# Side-chain swaps in a nanobody against PemK

The site on the Sphingomonas growth inhibitor PemK posed a problem of mixed chemistry. Nonpolar side chains lay among lysines and an arginine, beside a loop with backbone groups available for hydrogen bonding. A binder had to cover the greasy parts while leaving the polar groups either partnered or wet.

Target sequence: MKFVRGMIVVGAGKGDFSGKPRPFLIVRSDLFADHATISLCPLTSVISGTNLFRVSLEASAETGLFRDSEIQIDKVDTLDRNKIVKIIGTIPITTMTRVDDALRRWLEL

Starting nanobody sequence: QLQLVESGGGLVQAGGSMRLSCAASRNIADYAVGWHRQAPGKQRELVAKIVDDEITYADSVKGRFTISRDNTKNTVYLQMNSLKVEDTAVYYCAAGKEGIIWYYWGQGTQVTVSS

Predicted complex (target, then binder):
Amino acid sequence: MKFVRGMIVVGAGKGDFSGKPRPFLIVRSDLFADHATISLCPLTSVISGTNLFRVSLEASAETGLFRDSEIQIDKVDTLDRNKIVKIIGTIPITTMTRVDDALRRWLEL
Amino acid sequence: QLQLVESGGGLVQAGGSMRLSCAASRNIADYAVGWHRQAPGKQRELVAKIVDDEITYADSVKGRFTISRDNTKNTVYLQMNSLKVEDTAVYYCAAGKEGIIWYYWGQGTQVTVSS
Repeated sequence: MKFVRGMIVVGAGKGDFSGKPRPFLIVRSDLFADHATISLCPLTSVISGTNLFRVSLEASAETGLFRDSEIQIDKVDTLDRNKIVKIIGTIPITTMTRVDDALRRWLEL
Repeated sequence: QLQLVESGGGLVQAGGSMRLSCAASRNIADYAVGWHRQAPGKQRELVAKIVDDEITYADSVKGRFTISRDNTKNTVYLQMNSLKVEDTAVYYCAAGKEGIIWYYWGQGTQVTVSS
């Protein structure tokens, strides 16, 4: 599987004891597409409403989501690429721009 | 685990009607279910969904299409009326249970609307 920035994927996160698949947004630069680990942000249907370290994401055919969600920038994490089991969609470019801004804000870059 | 199989597609004249069916391999009463479509050269789009018993339609099909399901038959339906040439697409059934993702997809059925 080829993993591209802006993809929504399903995988196991660190500390996940339920065994249920969880969706993540790939935020790792495609310059490092062959790297064994992938930086990603989990998605949640629990809506906080803040725009500081969360990015809203609409349900759509393109994203592969049936419920509106938030991208959890404050929970950016890494997974080994072999922990990703499915690619389910992609986010719009406009949403990726908001993710970029939120990452810069969270990381003070 | 869950398999979805669409049927009922084919050729229909503009202004006509058609009903799509999506048979599920097991009980889907507590699943989110929906229909998506992909026209040639276009991105896949939502047509209709049932999530938490709430029905949502794409603006382009409101008033013309009706999604329903029969949980005793594990089947999801899409009734399509007043069909337009623009409705020509492959139609996909999708389902998800927990979380937020359309995890299960059918193979699709072709709908072609001729003028």

Every structure and binding outcome here was computed, and none was measured. Numbering runs sequentially along each chain and follows no antibody scheme.

In the starting model, the nanobody's third binding loop, CDR3, lay along target residues G64 to R67, while CDR2 met the target's F66 and R67. Each mutant was made from, and compared with, the best sequence up to that point, called the working design.

## W to D at position 102

For W to D at position 102, predicted binding was far lower. This CDR3 tryptophan had rested against target G64, L65 and F66, hydrogen bonding to the backbone of the first two. With aspartate, the nanobody could not be placed reliably, probably because a small, charged group replaced a broad nonpolar surface.

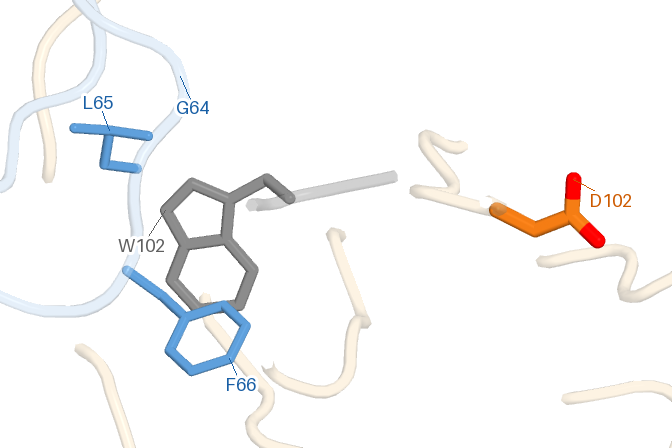
W to D at position 102, laid onto the earlier pose, with the old side chain gray, the new one orange and target G64, L65 and F66 blue. Throughout, dashed lines are the polar contacts of just the one model drawn; the text counts only contacts that most of the models share.

## W to L at position 102

With W to L at position 102, recognition of the target was predicted to deteriorate sharply. Again no trustworthy pose emerged. Leucine kept the position hydrophobic, so greasiness alone apparently could not replace the flat indole lying along the target loop.

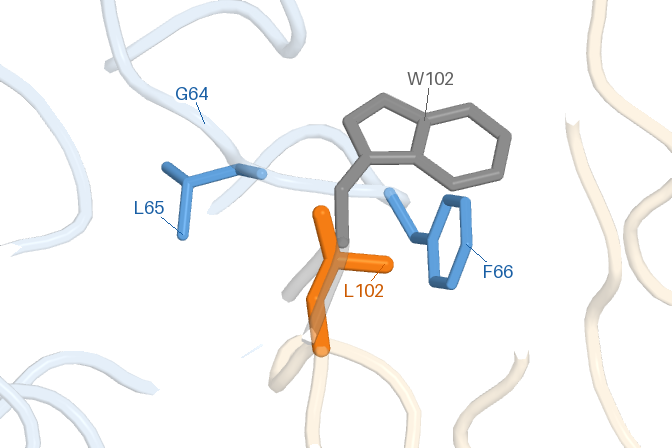
W to L at position 102, beside target G64, L65 and F66.

## K to S at position 49

In the model, K to S at position 49 left the binder about as sticky as before. The CDR2 lysine's hydrogen bond to the backbone of target F66 disappeared, and serine found no lasting partner. Binder L46 picked up a contact with target A61, perhaps compensating. The working design kept lysine.

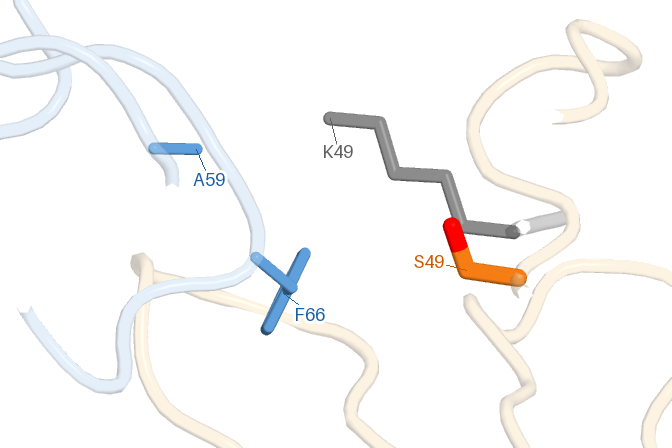
K to S at position 49, with target A59 and F66.

## V to E at position 51

Swapping V to E at position 51 made the nanobody a much less potent binder in the prediction. Valine had leaned on the ring of target F66, and the mutant gave no dependable pose. Even with target R67 nearby, a carboxylate was presumably costly to bury against that ring.

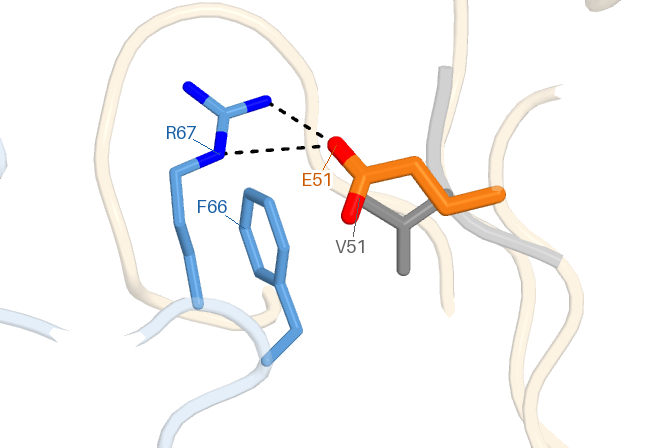
V to E at position 51, near target F66 and R67.

## W to V at position 102

The computed outcome of W to V at position 102 was a large loss of binding. Like aspartate and leucine, valine left the docking uncertain. All three were smaller than tryptophan, suggesting that its reach across target G64 to F66 mattered. The starting sequence remained the working design.

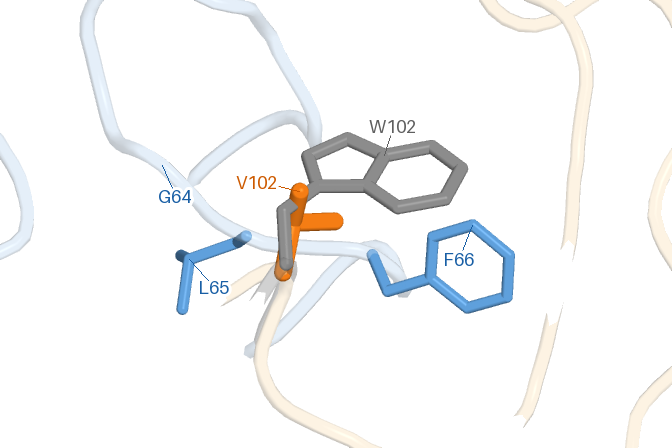
W to V at position 102, beside target G64, L65 and F66.

## I to W at position 100

For I to W at position 100, predicted binding was far higher, and this mutant became the working design. Isoleucine had nestled among target P23, L43, S45, L65 and R67, its backbone hydrogen bonded to that of F66. Tryptophan preserved all this, added packing against target T44 and F66, and hydrogen bonded to S69. Binder E98 also reached target P21. The gain could have reflected fuller packing, the new polar bond, or both.

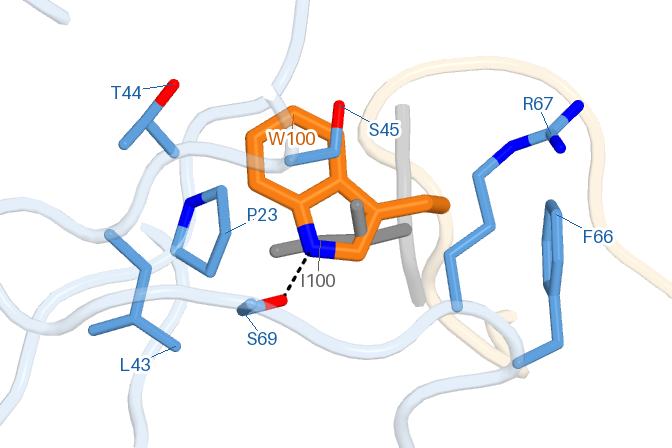
I to W at position 100, among target P23, L43, T44, S45, F66, R67 and S69.

## V to W at position 51

With V to W at position 51, recognition was expected to deteriorate badly. Tryptophan kept valine's contact with target F66 and extended to R67, but the salt bridge between that arginine and binder D52 was lost. The bulky ring seemed to have disturbed a neighboring interaction worth more than the added packing.

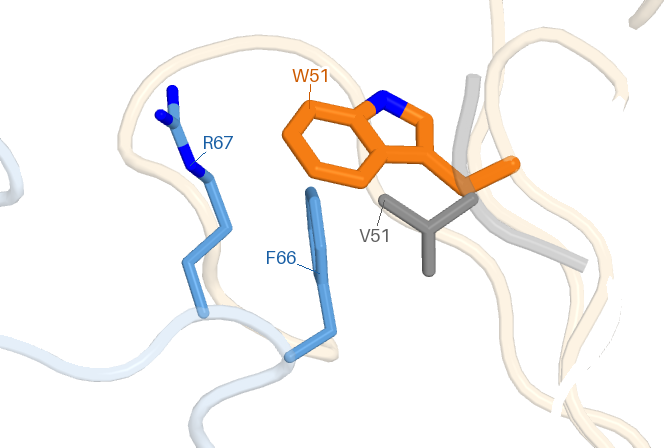
V to W at position 51, near target F66 and R67.

## I to V at position 101

Swapping I to V at position 101 rendered the modelled binder stickier, and valine was carried forward. In the working design, isoleucine had touched target P21, P23 and I88, whereas valine met V10, P23 and I88. Being one carbon smaller may have let it settle more comfortably into this nonpolar patch.

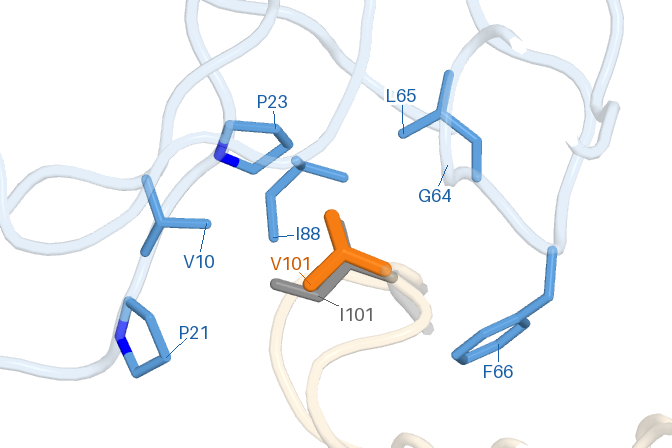
I to V at position 101, with target residues including V10, P21, P23 and I88.

## G to E at position 96

G to E at position 96 made the nanobody far less potent in predicted binding. This CDR3 glycine had only grazed target F66, yet with glutamate no convincing complex formed. There may have been little room for a side chain, or the loop may have needed glycine's backbone freedom.

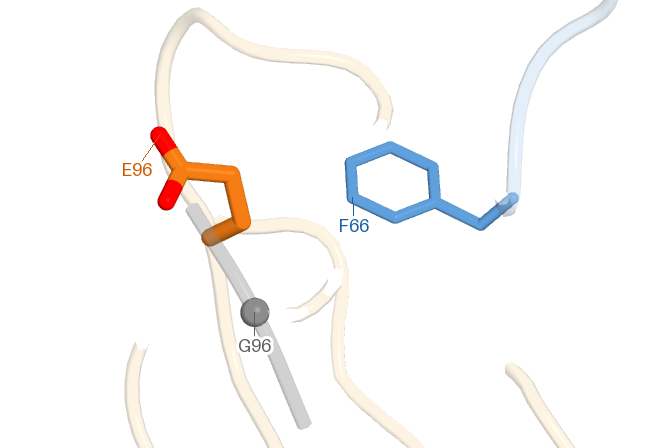
G to E at position 96, beside target F66.

## D to K at position 52

The predicted outcome of D to K at position 52 was a heavy loss of binding. Aspartate had formed a salt bridge with target R67, and lysine put a positive charge beside that same arginine. Turning attraction into repulsion was the likely cause.

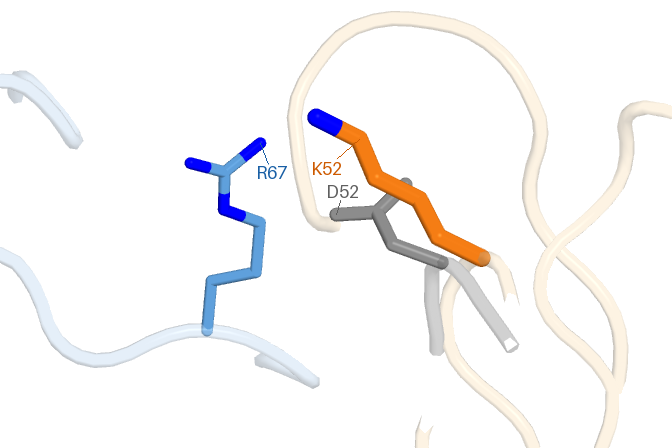
D to K at position 52, beside target R67.

## V to L at position 101

For V to L at position 101, computed binding was far lower. Leucine still met target P23 and I88 but lost valine's contact with V10. Since valine had also outperformed isoleucine, the patch appeared to prefer a compact side chain, and leucine's branching farther from the backbone may have fitted it poorly.

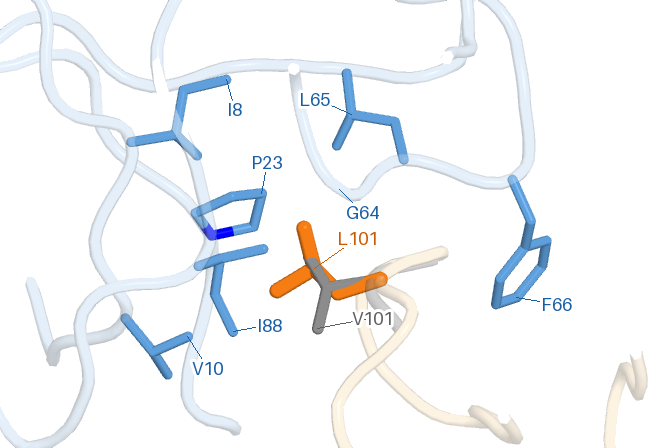
V to L at position 101, with target residues including I8, V10, P23 and I88.

## D to R at position 52

With D to R at position 52, recognition was predicted to fall steeply. The salt bridge again gave way to a positive charge close to target R67. That arginine and lysine behaved alike pointed to charge, more than shape, as the trouble.

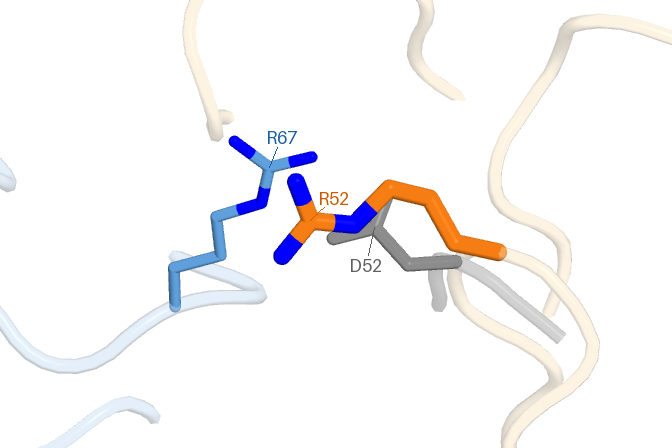
D to R at position 52, beside target R67.

## K to S at position 49, alongside W100 and V101

On this background, K to S at position 49 left the modelled binder less sticky. Serine again gave up the hydrogen bond to the backbone of target F66, but this time binder L46 gained no contact. That may explain why a previously neutral swap now carried a cost.

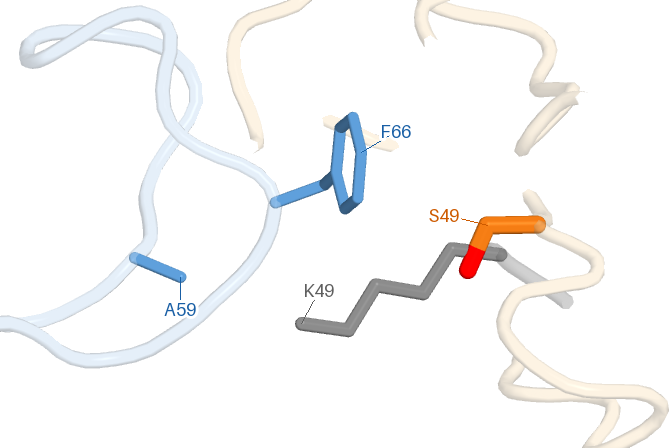
K to S at position 49, with target A59 and F66.

## Y to R at position 103

Y to R at position 103 produced a much weaker predicted binder. The CDR3 tyrosine had lain against target V10 and K86. Arginine made a backbone hydrogen bond with K86 but lost that packing, and binder E98 no longer nestled against target K20. A flexible cation was probably a poor substitute for a ring between a valine and a lysine.

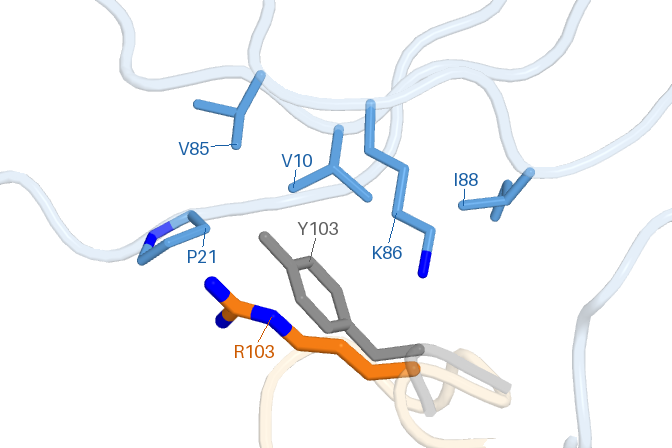
Y to R at position 103, among target V10, P21, V85, K86 and I88.

## K to D at position 49

The modelled outcome of K to D at position 49 was a large loss of binding. Aspartate held no stable contact, and its carboxylate could not donate lysine's hydrogen bond to the backbone of target F66. Serine had lost that bond at less cost, so the negative charge probably added a penalty of its own.

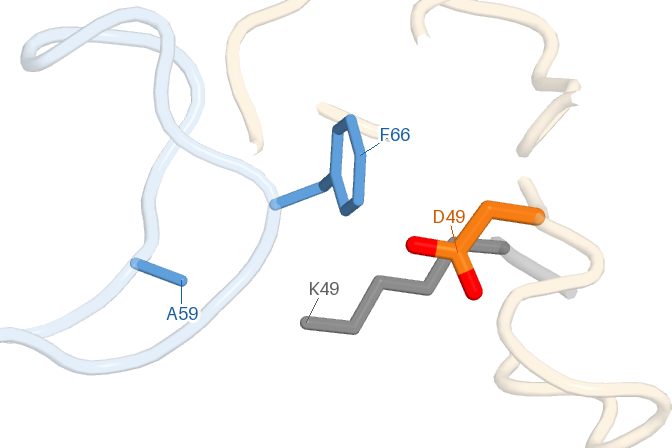
K to D at position 49, with target A59 and F66.

## W to S at position 100

For W to S at position 100, predicted binding was higher, and serine entered the working design. It surrendered much of tryptophan's packing and the bond to target S69, but stayed against F66 and R67 and kept the backbone pairing with F66. It also formed hydrogen bonds with target S45 and R67, while binder Y103 gained contact with target P21. Well-placed polar bonds apparently counted for more here than bulk.

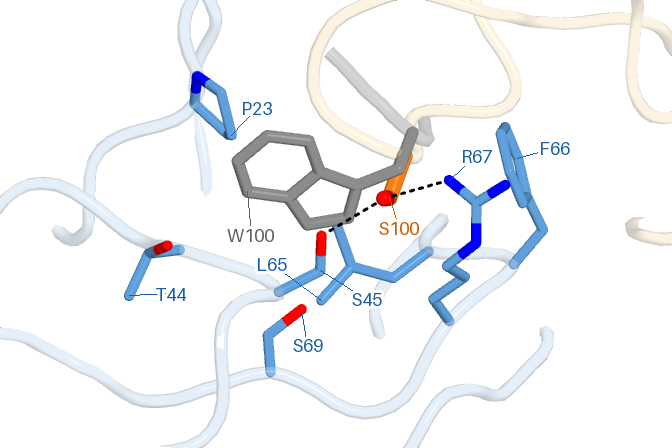
W to S at position 100, among target P23, T44, S45, L65, F66, R67 and S69.

## S to I at position 100

With S to I at position 100, recognition was predicted to deteriorate greatly. Isoleucine recovered its original packing but lost serine's hydrogen bonds to target S45 and R67, and binder E98 let go of target P21. Both serine and tryptophan offered a side-chain hydrogen bond donor, which plausibly explained why such differently sized residues each beat isoleucine.

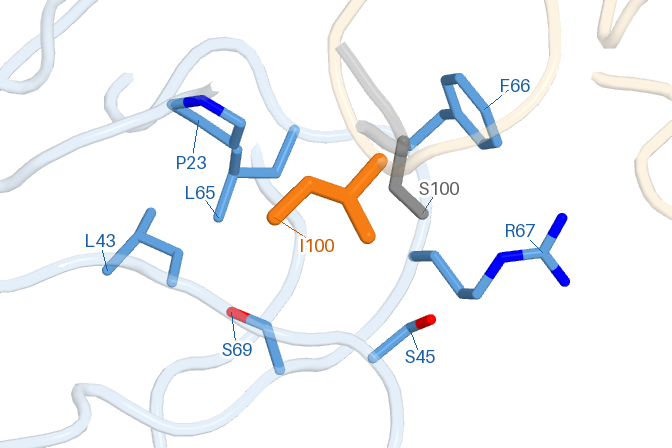
S to I at position 100, among target P23, L43, S45, L65, F66, R67 and S69.

## G to Y at position 96

In the prediction, G to Y at position 96 rendered the binder far less sticky. Tyrosine pressed against target F66, which glycine had merely brushed, but the pose shifted. Binder H36 lost target A61, and binder E98 lost its packing with target K20 and P21. As with glutamate, the position seemed unable to accommodate a sizeable side chain.

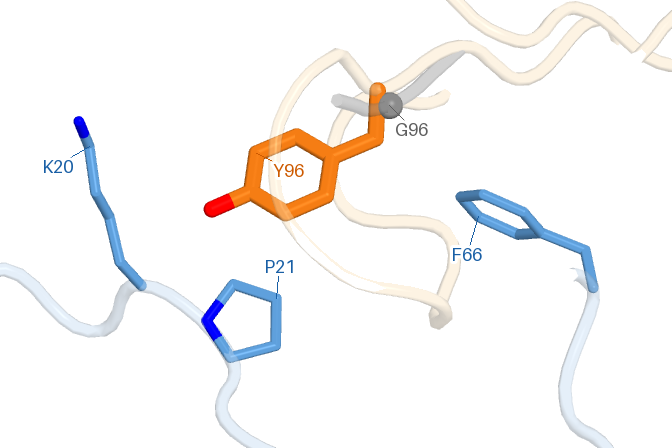
G to Y at position 96, with the old binder laid onto the new pose near target K20, P21 and F66.

## E to Y at position 98

E to Y at position 98 made the nanobody neither clearly more nor less potent in predicted binding. Tyrosine lay against target K20 and P21 as glutamate had, without the salt bridge to K20, and binder R44 gained contact with target A61. Either the bridge contributed little or other contacts offset its loss. The working design kept glutamate.

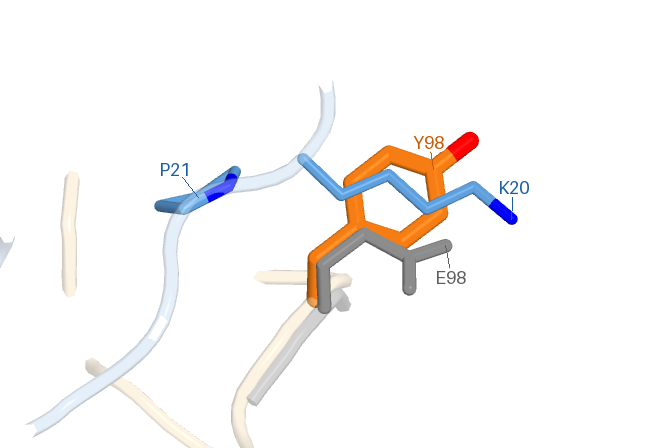
E to Y at position 98, beside target K20 and P21.

## The final design

The best design overall carried I to S at position 100 and I to V at position 101, and was predicted to bind far better than the start.

Final sequence: QLQLVESGGGLVQAGGSMRLSCAASRNIADYAVGWHRQAPGKQRELVAKIVDDEITYADSVKGRFTISRDNTKNTVYLQMNSLKVEDTAVYYCAAGKEGSVWYYWGQGTQVTVSS

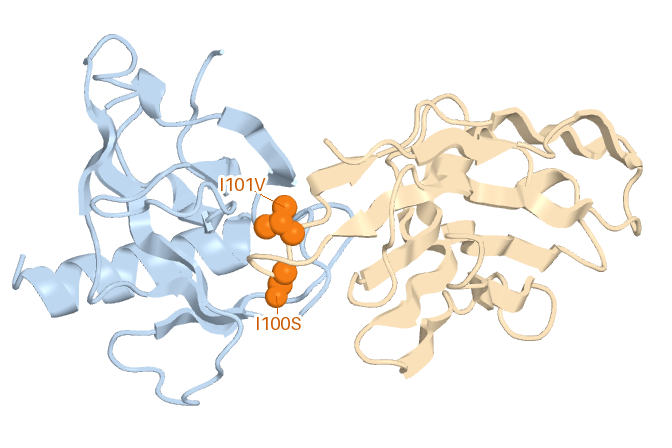
The final complex, with PemK pale blue, the nanobody pale orange and its changed side chains, S100 and V101, as orange spheres.

## What PemK wanted from a binder

The predictions favored a CDR3 paired with the target's backbone at G64 and F66. Binder position 100 did best with a small hydrogen-bonding serine, and 101 with a compact valine against target V10, P23 and I88. Aromatic rings were preferred at binder positions 102 and 103, where smaller replacements for tryptophan, or arginine for tyrosine, were very costly. Position 98 was more forgiving, accepting glutamate or tyrosine.

In CDR2, the models favored lysine at 49 to bond with the backbone of target F66, a small nonpolar valine at 51 against its ring, and aspartate at 52 opposite target R67. They argued against an acid at binder position 49 or 51, a bulky ring at 51, a positive charge at 52, and a large residue in place of glycine at 96. Extra packing did not improve predicted binding when it came at the expense of the salt bridge to target R67, the hydrogen bonds of binder S100, or the pose itself.